Client: Which surface of the target does this antibody Fv cover?

Consultant: A mostly helical patch, with adjoining loops, on L-rhamnose mutarotase from Pseudomonadota. All structures and binding outcomes here are computational estimates, and none has been measured.

Client: The target sequence is: MQIRAFRMSLNPGQEVEYQRRHAEIWPDLAELLKASGIRWYRIFLDREHHALFALMFLEDEHQVDCLPEQAIMQKWWEYMADLMPANADKSPVSVDLEEMFSLYPQVMP

The starting heavy and light chains are: VH: QVQLVQSGAEVKKPGASVKVSCKAFGYTFTSYDIHWVRQAPGQGLEWVGWIMLKSGNTNYAQKFQGRVTMTRDTSISTAYMELSRLRSDDTAVYYCARDNIDTLEMDIWGQGTMVTVSS VL: DIQMTQSPSSVSASVGDRVTIACRASESILKFLNWYQQRPGKAPQLLIYAADRLQSGVPSRFSGSGSGTDFTLTINSLQPEDFATYYCQQVVHTFFTFGGGTKLEIK

Folding the sequences together gives this model.
Amino acid sequence: MQIRAFRMSLNPGQEVEYQRRHAEIWPDLAELLKASGIRWYRIFLDREHHALFALMFLEDEHQVDCLPEQAIMQKWWEYMADLMPANADKSPVSVDLEEMFSLYPQVMP
Amino acid sequence: QVQLVQSGAEVKKPGASVKVSCKAFGYTFTSYDIHWVRQAPGQGLEWVGWIMLKSGNTNYAQKFQGRVTMTRDTSISTAYMELSRLRSDDTAVYYCARDNIDTLEMDIWGQGTMVTVSS
Amino acid sequence: DIQMTQSPSSVSASVGDRVTIACRASESILKFLNWYQQRPGKAPQLLIYAADRLQSGVPSRFSGSGSGTDFTLTINSLQPEDFATYYCQQVVHTFFTFGGGTKLEIK
């Protein structure tokens, strides 16, 4: 099992809409994410700094790094690009985070 | 009725360019994306590229990079495909097809535009 | 680049027959596979999406199955209007590769 953490930014004032769109995540995208080896995935908002913190638990043979080539993922990023800073390919601008501590070196349920 | 109507047949010489139009009727144009697919006589279907109609972002099959340009005019609900430096093996029927923004099913296709490249 | 291989390239069958068409992907495409029917001189029409879901208006004699790399389209009780060419298409990667097609001819 692998853990990835990264930080993204959210345009001020878009907090409710960001949450609403994820609550209504496209079924085909959710299926793709699970099939890519994501076992657990949460996104947290720091309202003061407009930062989104994401944590993913990944299977050892995951295909998450292939997601940028996946059509439904690209359509999702295009859909979400009006709410947040995005790269030229519409993927969210993000910063990988380093794990600094783990109390239980095991996969969360 | 929901439909895509393409421009008429074109006859071109090698080295010329062609621009095919695809006008949408009966739905909100920017709620869908447009694919372009071609079919040479007696051959199978070949994906040329797509344009995301809200942003104008495009992706082209590698074979067409540098020769194809896909655009749209949202004010008249019309998508365009321009293919340059035509060769005889570009002779084909060119289709536009829409897909839903949240799925990848090409559910509505245009009638096709025959492009003939002959010397 | 995902290669899509259809077999057979053509098949002759009689009205009332059961016909099965195969499609194989060079790598896993999960269930992101569409099937299209193209009658002579017409644009393709969507039959099946997500490998096994019938498009609205498609007769129930059509069915799709498979996931990963191996997929099938089945036509139960073939009708005269089913004379056409059938294409599979992967829709997981952005180049949206089609299979080579299967021409169904009526004896």

Numbering runs sequentially along each chain, without an antibody scheme. What happens in the first trial, light phenylalanine 32 to histidine?

Consultant: It ranks lower than the start, which remains our baseline, the best design so far. Light Phe32, in CDR-L1, rests against target Leu32. A smaller, more polar ring may suit that leucine less, but the variant has no reliable placement to confirm this.

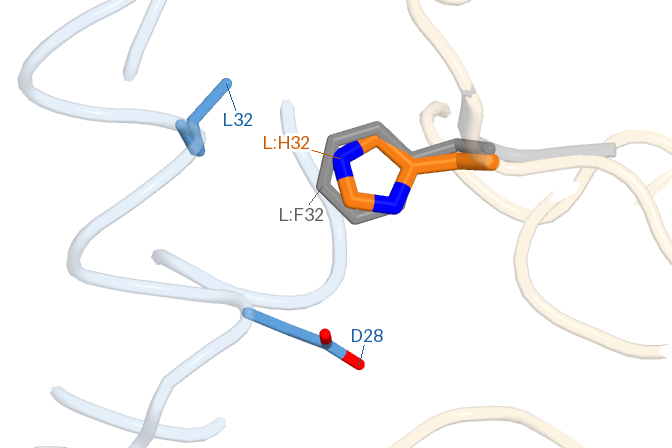
Light phenylalanine 32 to histidine near target Asp28 and Leu32, with the old side chain gray, the new orange and target residues blue. Dashes in these pictures mark polar contacts in a single prediction; the text counts only contacts that most of the models share.

Client: And heavy serine 55 to lysine?

Consultant: Predicted affinity decreases. The CDR-H2 serine hydrogen-bonds to target Glu78. Lysine could in principle pair with that acid, but may be too long here; its position is uncertain.

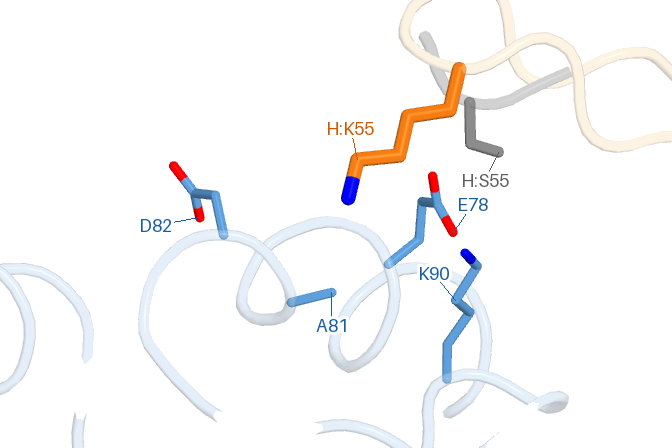
Heavy serine 55 to lysine, near target Glu78 and Lys90.

Client: What about heavy aspartate 99 to tryptophan, light lysine 31 to tyrosine and light phenylalanine 32 to tryptophan together?

Consultant: The combination ranks worse. It removes the salt bridge from heavy Asp99, in CDR-H3, to target Lys75, enlarges the ring beside target Leu32, and replaces a lysine that grazes target Glu31. The new contacts are unresolved, and no substitution can be blamed alone.

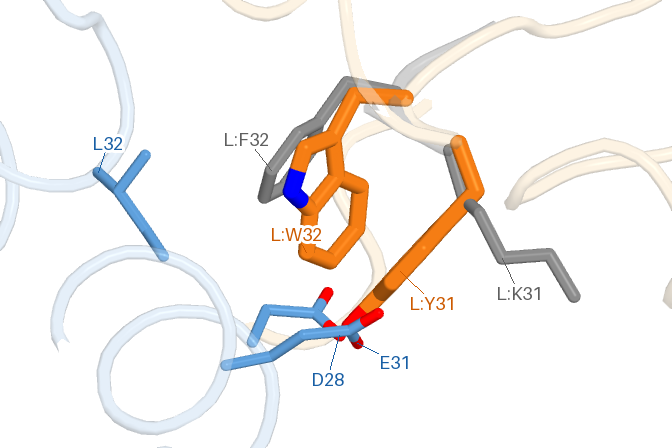
Light lysine 31 to tyrosine and phenylalanine 32 to tryptophan, overlaid on the earlier pose near target Asp28, Glu31 and Leu32.

Client: Heavy aspartate 99 to serine, by itself?

Consultant: That ranks lower. No dependable pose emerges, but neutral serine cannot form the salt bridge to target Lys75, suggesting that the charge matters.

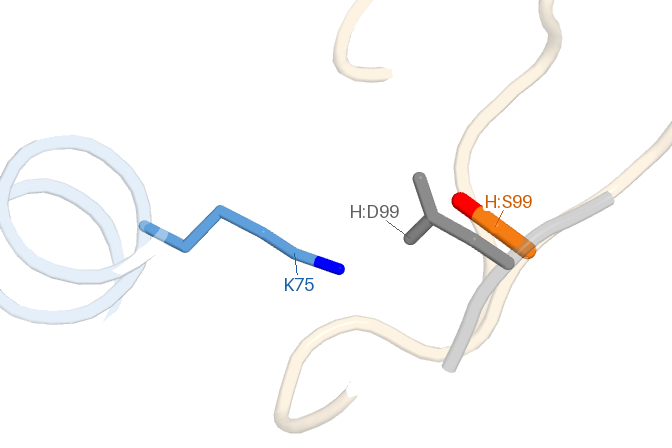
Heavy aspartate 99 to serine, beside target Lys75.

Client: How do heavy aspartate 33 to alanine, serine 55 to isoleucine and leucine 104 to tyrosine fare?

Consultant: Together they decrease predicted affinity. In the baseline, heavy Asp33 in CDR-H1 pairs with target Lys75, heavy Ser55 bonds to target Glu78, and heavy Leu104 sits against target Ala71, Ile72 and Lys75. Lost polar partners or added bulk could be responsible, though the variant cannot be placed with confidence.

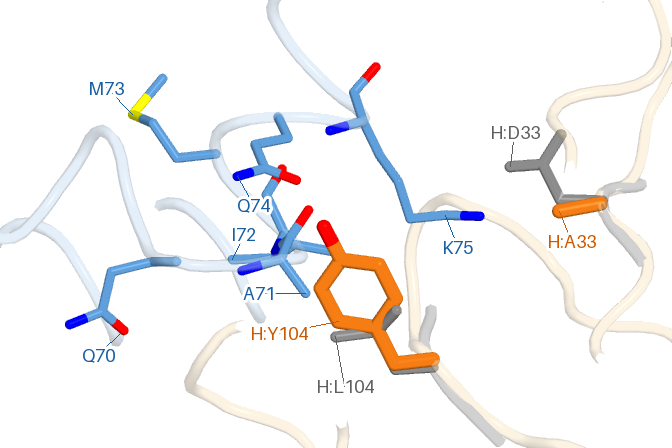
Heavy leucine 104 to tyrosine and aspartate 33 to alanine, overlaid on the earlier pose near target Ala71, Ile72 and Lys75.

Client: Light phenylalanine 32 to asparagine?

Consultant: It ranks worse. A small amide probably covers target Leu32 less well than phenylalanine does, although the modelled arrangement is unreliable.

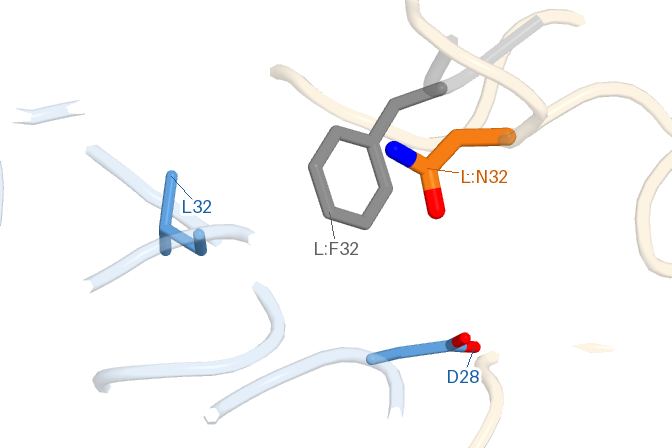
Light phenylalanine 32 to asparagine, near target Asp28 and Leu32.

Client: What does heavy asparagine 59 to leucine do?

Consultant: Predicted affinity decreases. This CDR-H2 asparagine only brushes target Gln74, and leucine's placement is unclear, so the contacts leave the loss unexplained.

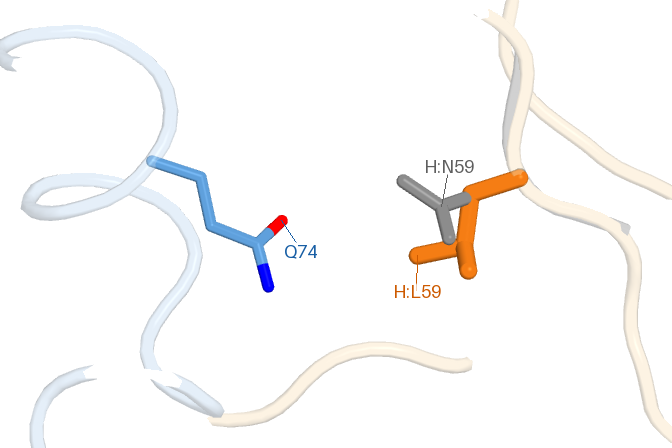
Heavy asparagine 59 to leucine, beside target Gln74.

Client: And light threonine 94 to valine?

Consultant: This ranks far higher and becomes the baseline. The CDR-L3 residue keeps its backbone-to-backbone hydrogen bond with target Glu69 and now also nestles against target Glu69, Gln70 and Gln74. Exchanging a hydroxyl for a methyl preserves the branched shape and plausibly suits the carbon portions of those polar residues.

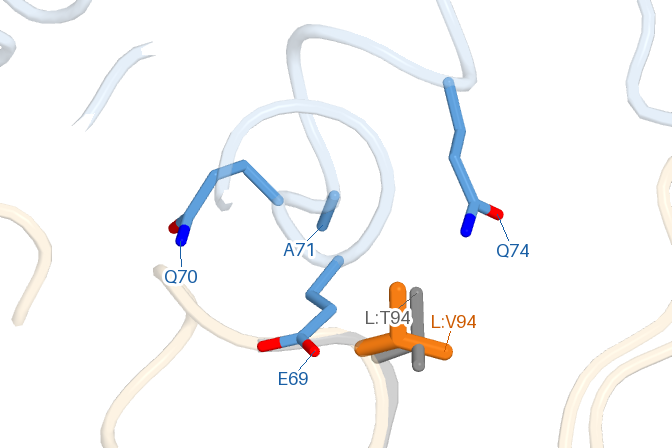
Light threonine 94 to valine, among target Glu69, Gln70, Ala71 and Gln74.

Client: Next door, light histidine 93 to asparagine?

Consultant: Predicted affinity increases, and the substitution is kept. Either residue only skims target Glu69 and Gln70, with asparagine also near Ala71. Elsewhere, light Arg53 gains a salt bridge to target Asp28, so the benefit may be indirect.

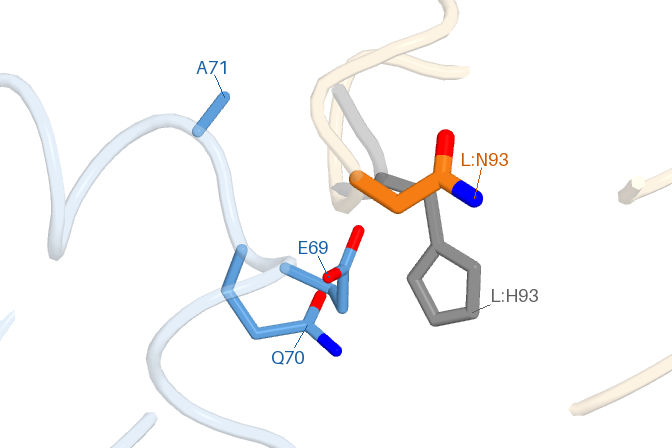
Light histidine 93 to asparagine, near target Glu69, Gln70 and Ala71.

Client: How about heavy leucine 104 to phenylalanine?

Consultant: It ranks far lower. Both side chains meet target Ala71, Ile72 and Lys75, but the surrounding CDR-H3 contacts change: heavy Ile101 leaves that lysine, while the backbones of heavy Asn100 and Thr103 bond to it. The ring may crowd the loop, though the contacts hardly explain so large a drop.

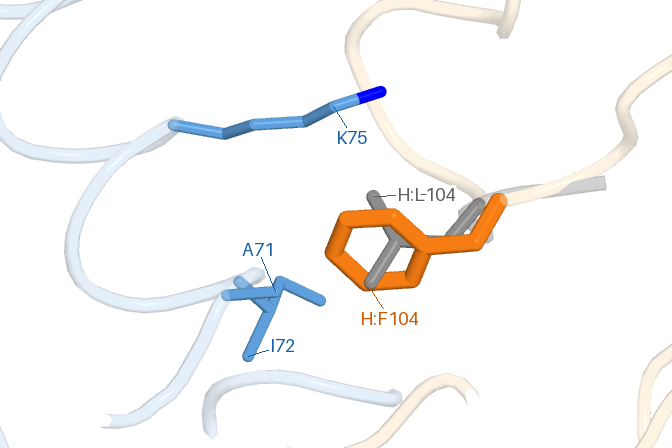
Heavy leucine 104 to phenylalanine, beside target Ala71, Ile72 and Lys75.

Client: What of heavy aspartate 33 to glutamate, with light leucine 30 to tyrosine and light phenylalanine 32 to tyrosine?

Consultant: The ranking is about unchanged, so the baseline stays. Heavy Glu33 retains the salt bridge to target Lys75, and light Tyr30 covers target Leu32 and Ala35 as leucine does. Light Tyr32 still lies against target Leu32, trading packing with target Asp28 and Ile72 for hydrogen bonds to the target backbone at Asp28 and Leu32. Other contacts come and go, so gains may offset losses.

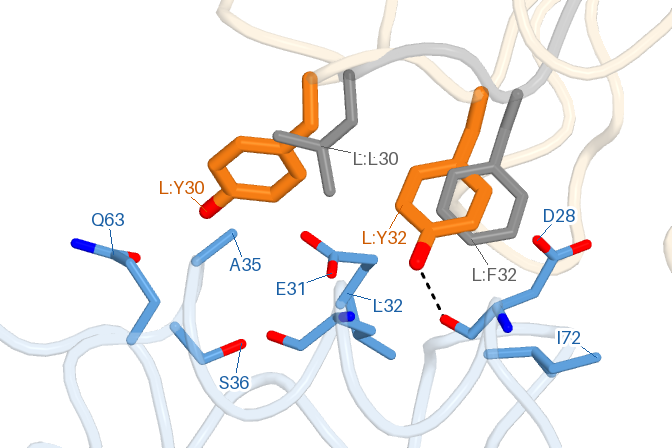
Light leucine 30 to tyrosine and phenylalanine 32 to tyrosine, near target Asp28, Leu32, Ala35 and Ile72.

Client: Light valine 94 to glutamate?

Consultant: Predicted affinity decreases. The backbone bond and packing with target Glu69 persist, but packing against target Ala71 and Gln74 gives way to a hydrogen bond with Gln74. A compact nonpolar fit seems more valuable here.

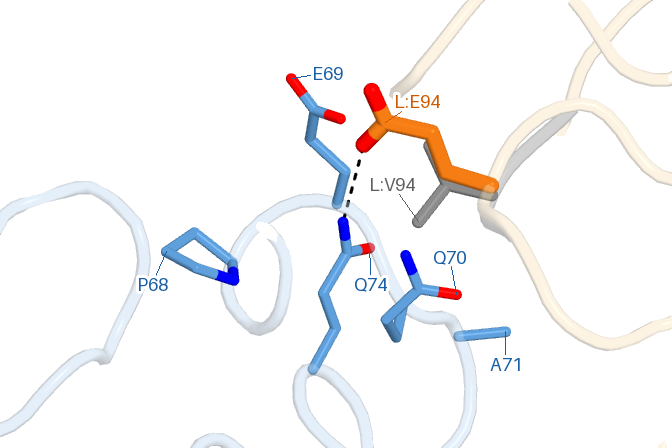
Light valine 94 to glutamate, near target Glu69, Ala71 and Gln74.

Client: What comes of heavy isoleucine 101 to proline?

Consultant: It ranks better and joins the baseline. Isoleucine contacts target Trp26 and Lys75; proline keeps only the lysine, while heavy Asn57 gains a hydrogen bond to the backbone of target Ala88. Proline's restricted backbone may hold CDR-H3 in a favorable shape.

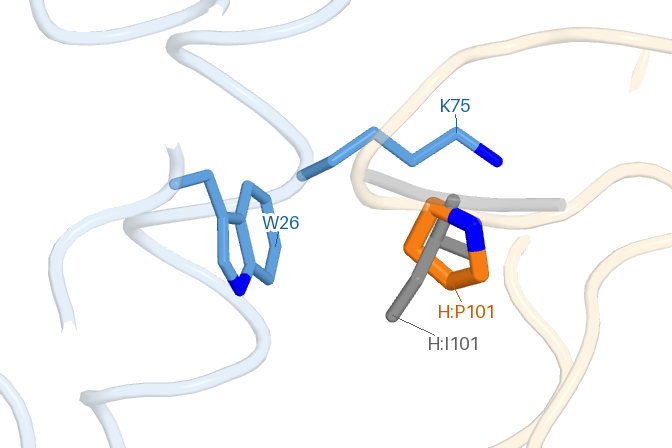
Heavy isoleucine 101 to proline, near target Trp26 and Lys75.

Client: And heavy aspartate 33 to tryptophan, asparagine 57 to glutamine and asparagine 59 to histidine?

Consultant: This trial ranks lower. Heavy Trp33 leans on target Gln74 and Lys75 and bonds to target Glu78, but the salt bridge is gone. So are the asparagines' hydrogen bonds to target Ala88 and Gln74, and the packing of heavy Trp50 and Pro101 around the lysine. Any of these losses could contribute.

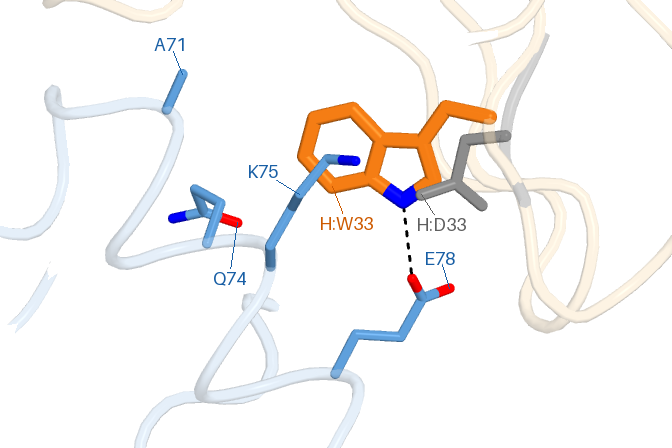
Heavy aspartate 33 to tryptophan, near target Gln74, Lys75 and Glu78.

Client: Light arginine 53 to glycine?

Consultant: The design ranks worse. The CDR-L2 arginine forms a salt bridge with target Asp28, whereas glycine makes no lasting contact, which likely accounts for the decline.

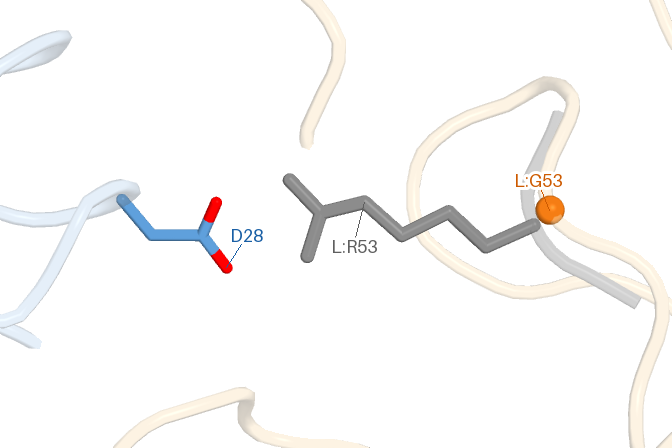
Light arginine 53 to glycine, near target Asp28.

Client: How does heavy tryptophan 50 to glycine fare alongside light leucine 30 to phenylalanine and light valine 92 to isoleucine?

Consultant: Predicted affinity decreases. Glycine gives up the tryptophan's broad contact with target Ala71, Gln74 and Lys75, and heavy Asn57 and Asn59 lose their hydrogen bonds. Light Phe30 still covers target Leu32 and Ala35, and light Ile92 adds contact with target Gln70. The missing indole is a plausible cause, but is not isolated.

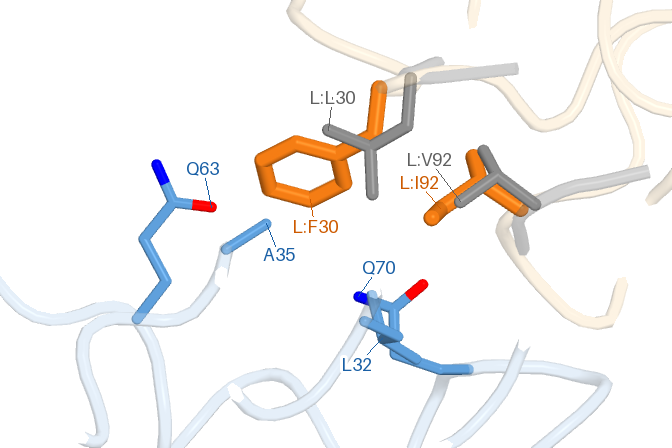
Light valine 92 to isoleucine and leucine 30 to phenylalanine, near target Leu32, Ala35 and Gln70.

Client: What about light phenylalanine 32 to glutamine?

Consultant: It ranks far worse. In this baseline the ring spans target Asp28, Leu32 and Ile72, while glutamine scarcely reaches Ile72. A flexible polar chain appears to be a poor replacement on this largely hydrophobic patch.

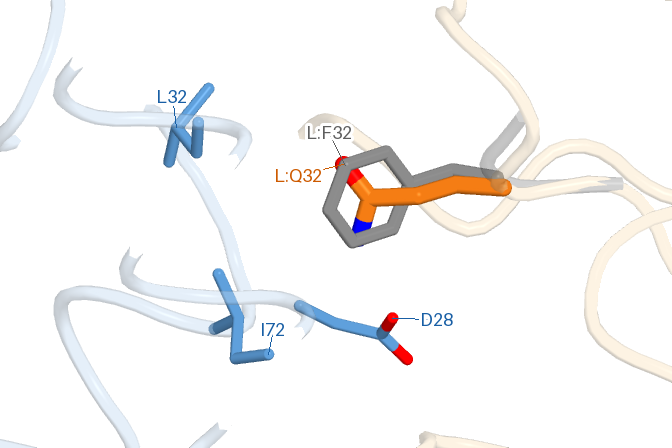
Light phenylalanine 32 to glutamine, near target Asp28, Leu32 and Ile72.

Client: And heavy methionine 52 to alanine, heavy aspartate 102 to glutamate and light valine 92 to leucine?

Consultant: The set ranks higher and is carried forward. Heavy Ala52 keeps methionine's contact with target Glu78 but not Gln74 or Lys75, and heavy Glu102 stays against target Trp26. Light Leu92 retains the backbone bond with target Ala71 and adds packing against target Gln70, as does light Val94. Light Asn93 gains a bond to target Glu69's backbone, while heavy Ser55's backbone loses its bond to target Glu78. Closer CDR-L3 packing may help, but the credit belongs to the whole set.

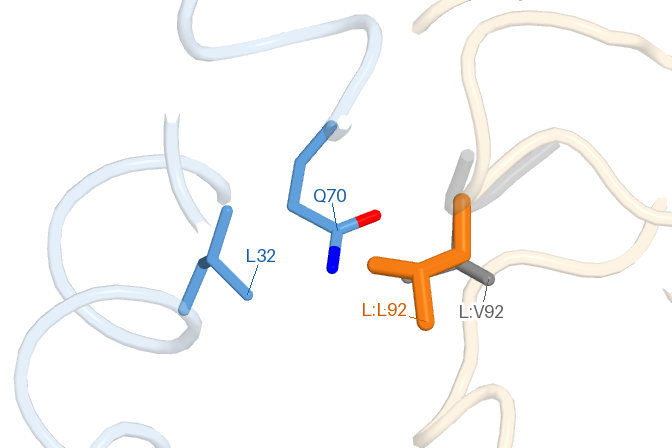
Light valine 92 to leucine, near target Leu32 and Gln70.

Client: Which design is best overall?

Consultant: That one, which ranks far higher than the start and has a confidently predicted interface. It carries heavy Ala52, Pro101 and Glu102 with light Leu92, Asn93 and Val94: VH: QVQLVQSGAEVKKPGASVKVSCKAFGYTFTSYDIHWVRQAPGQGLEWVGWIALKSGNTNYAQKFQGRVTMTRDTSISTAYMELSRLRSDDTAVYYCARDNPETLEMDIWGQGTMVTVSS VL: DIQMTQSPSSVSASVGDRVTIACRASESILKFLNWYQQRPGKAPQLLIYAADRLQSGVPSRFSGSGSGTDFTLTINSLQPEDFATYYCQQVLNVFFTFGGGTKLEIK

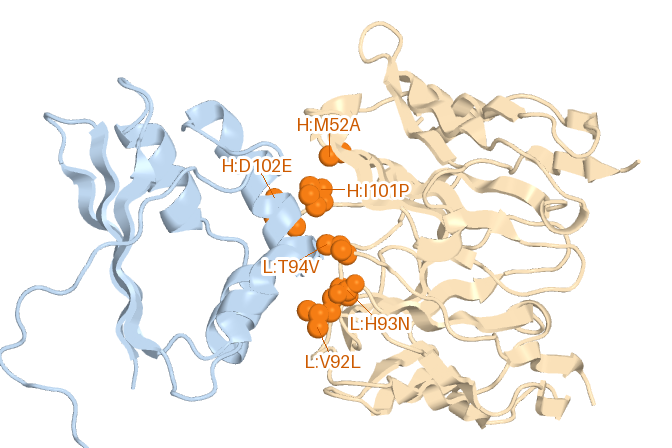
The final complex, with the target pale blue, the binder pale orange and side chains that differ from the start as orange spheres.

Client: So what does this target want from a binder?

Consultant: The predictions favor surrounding target Lys75 with acids at heavy 33 and 99, and with packing from heavy Trp50, Pro101 and Leu104. Along target Glu69 to Gln74, they favor CDR-L3 backbone hydrogen bonds supported by valine at light 94, asparagine at 93 and possibly leucine at 92. Target Leu32 and Ile72 suit phenylalanine at light 32, with tyrosine tolerated in one combination, and target Asp28 suits light Arg53. Small polar residues at heavy 55, 57 and 59 supply further hydrogen bonds.

The predictions argue against histidine or amides at light 32, glutamate at light 94, an aromatic ring at heavy 104, lysine at heavy 55, leucine at heavy 59, and giving up the salt bridges.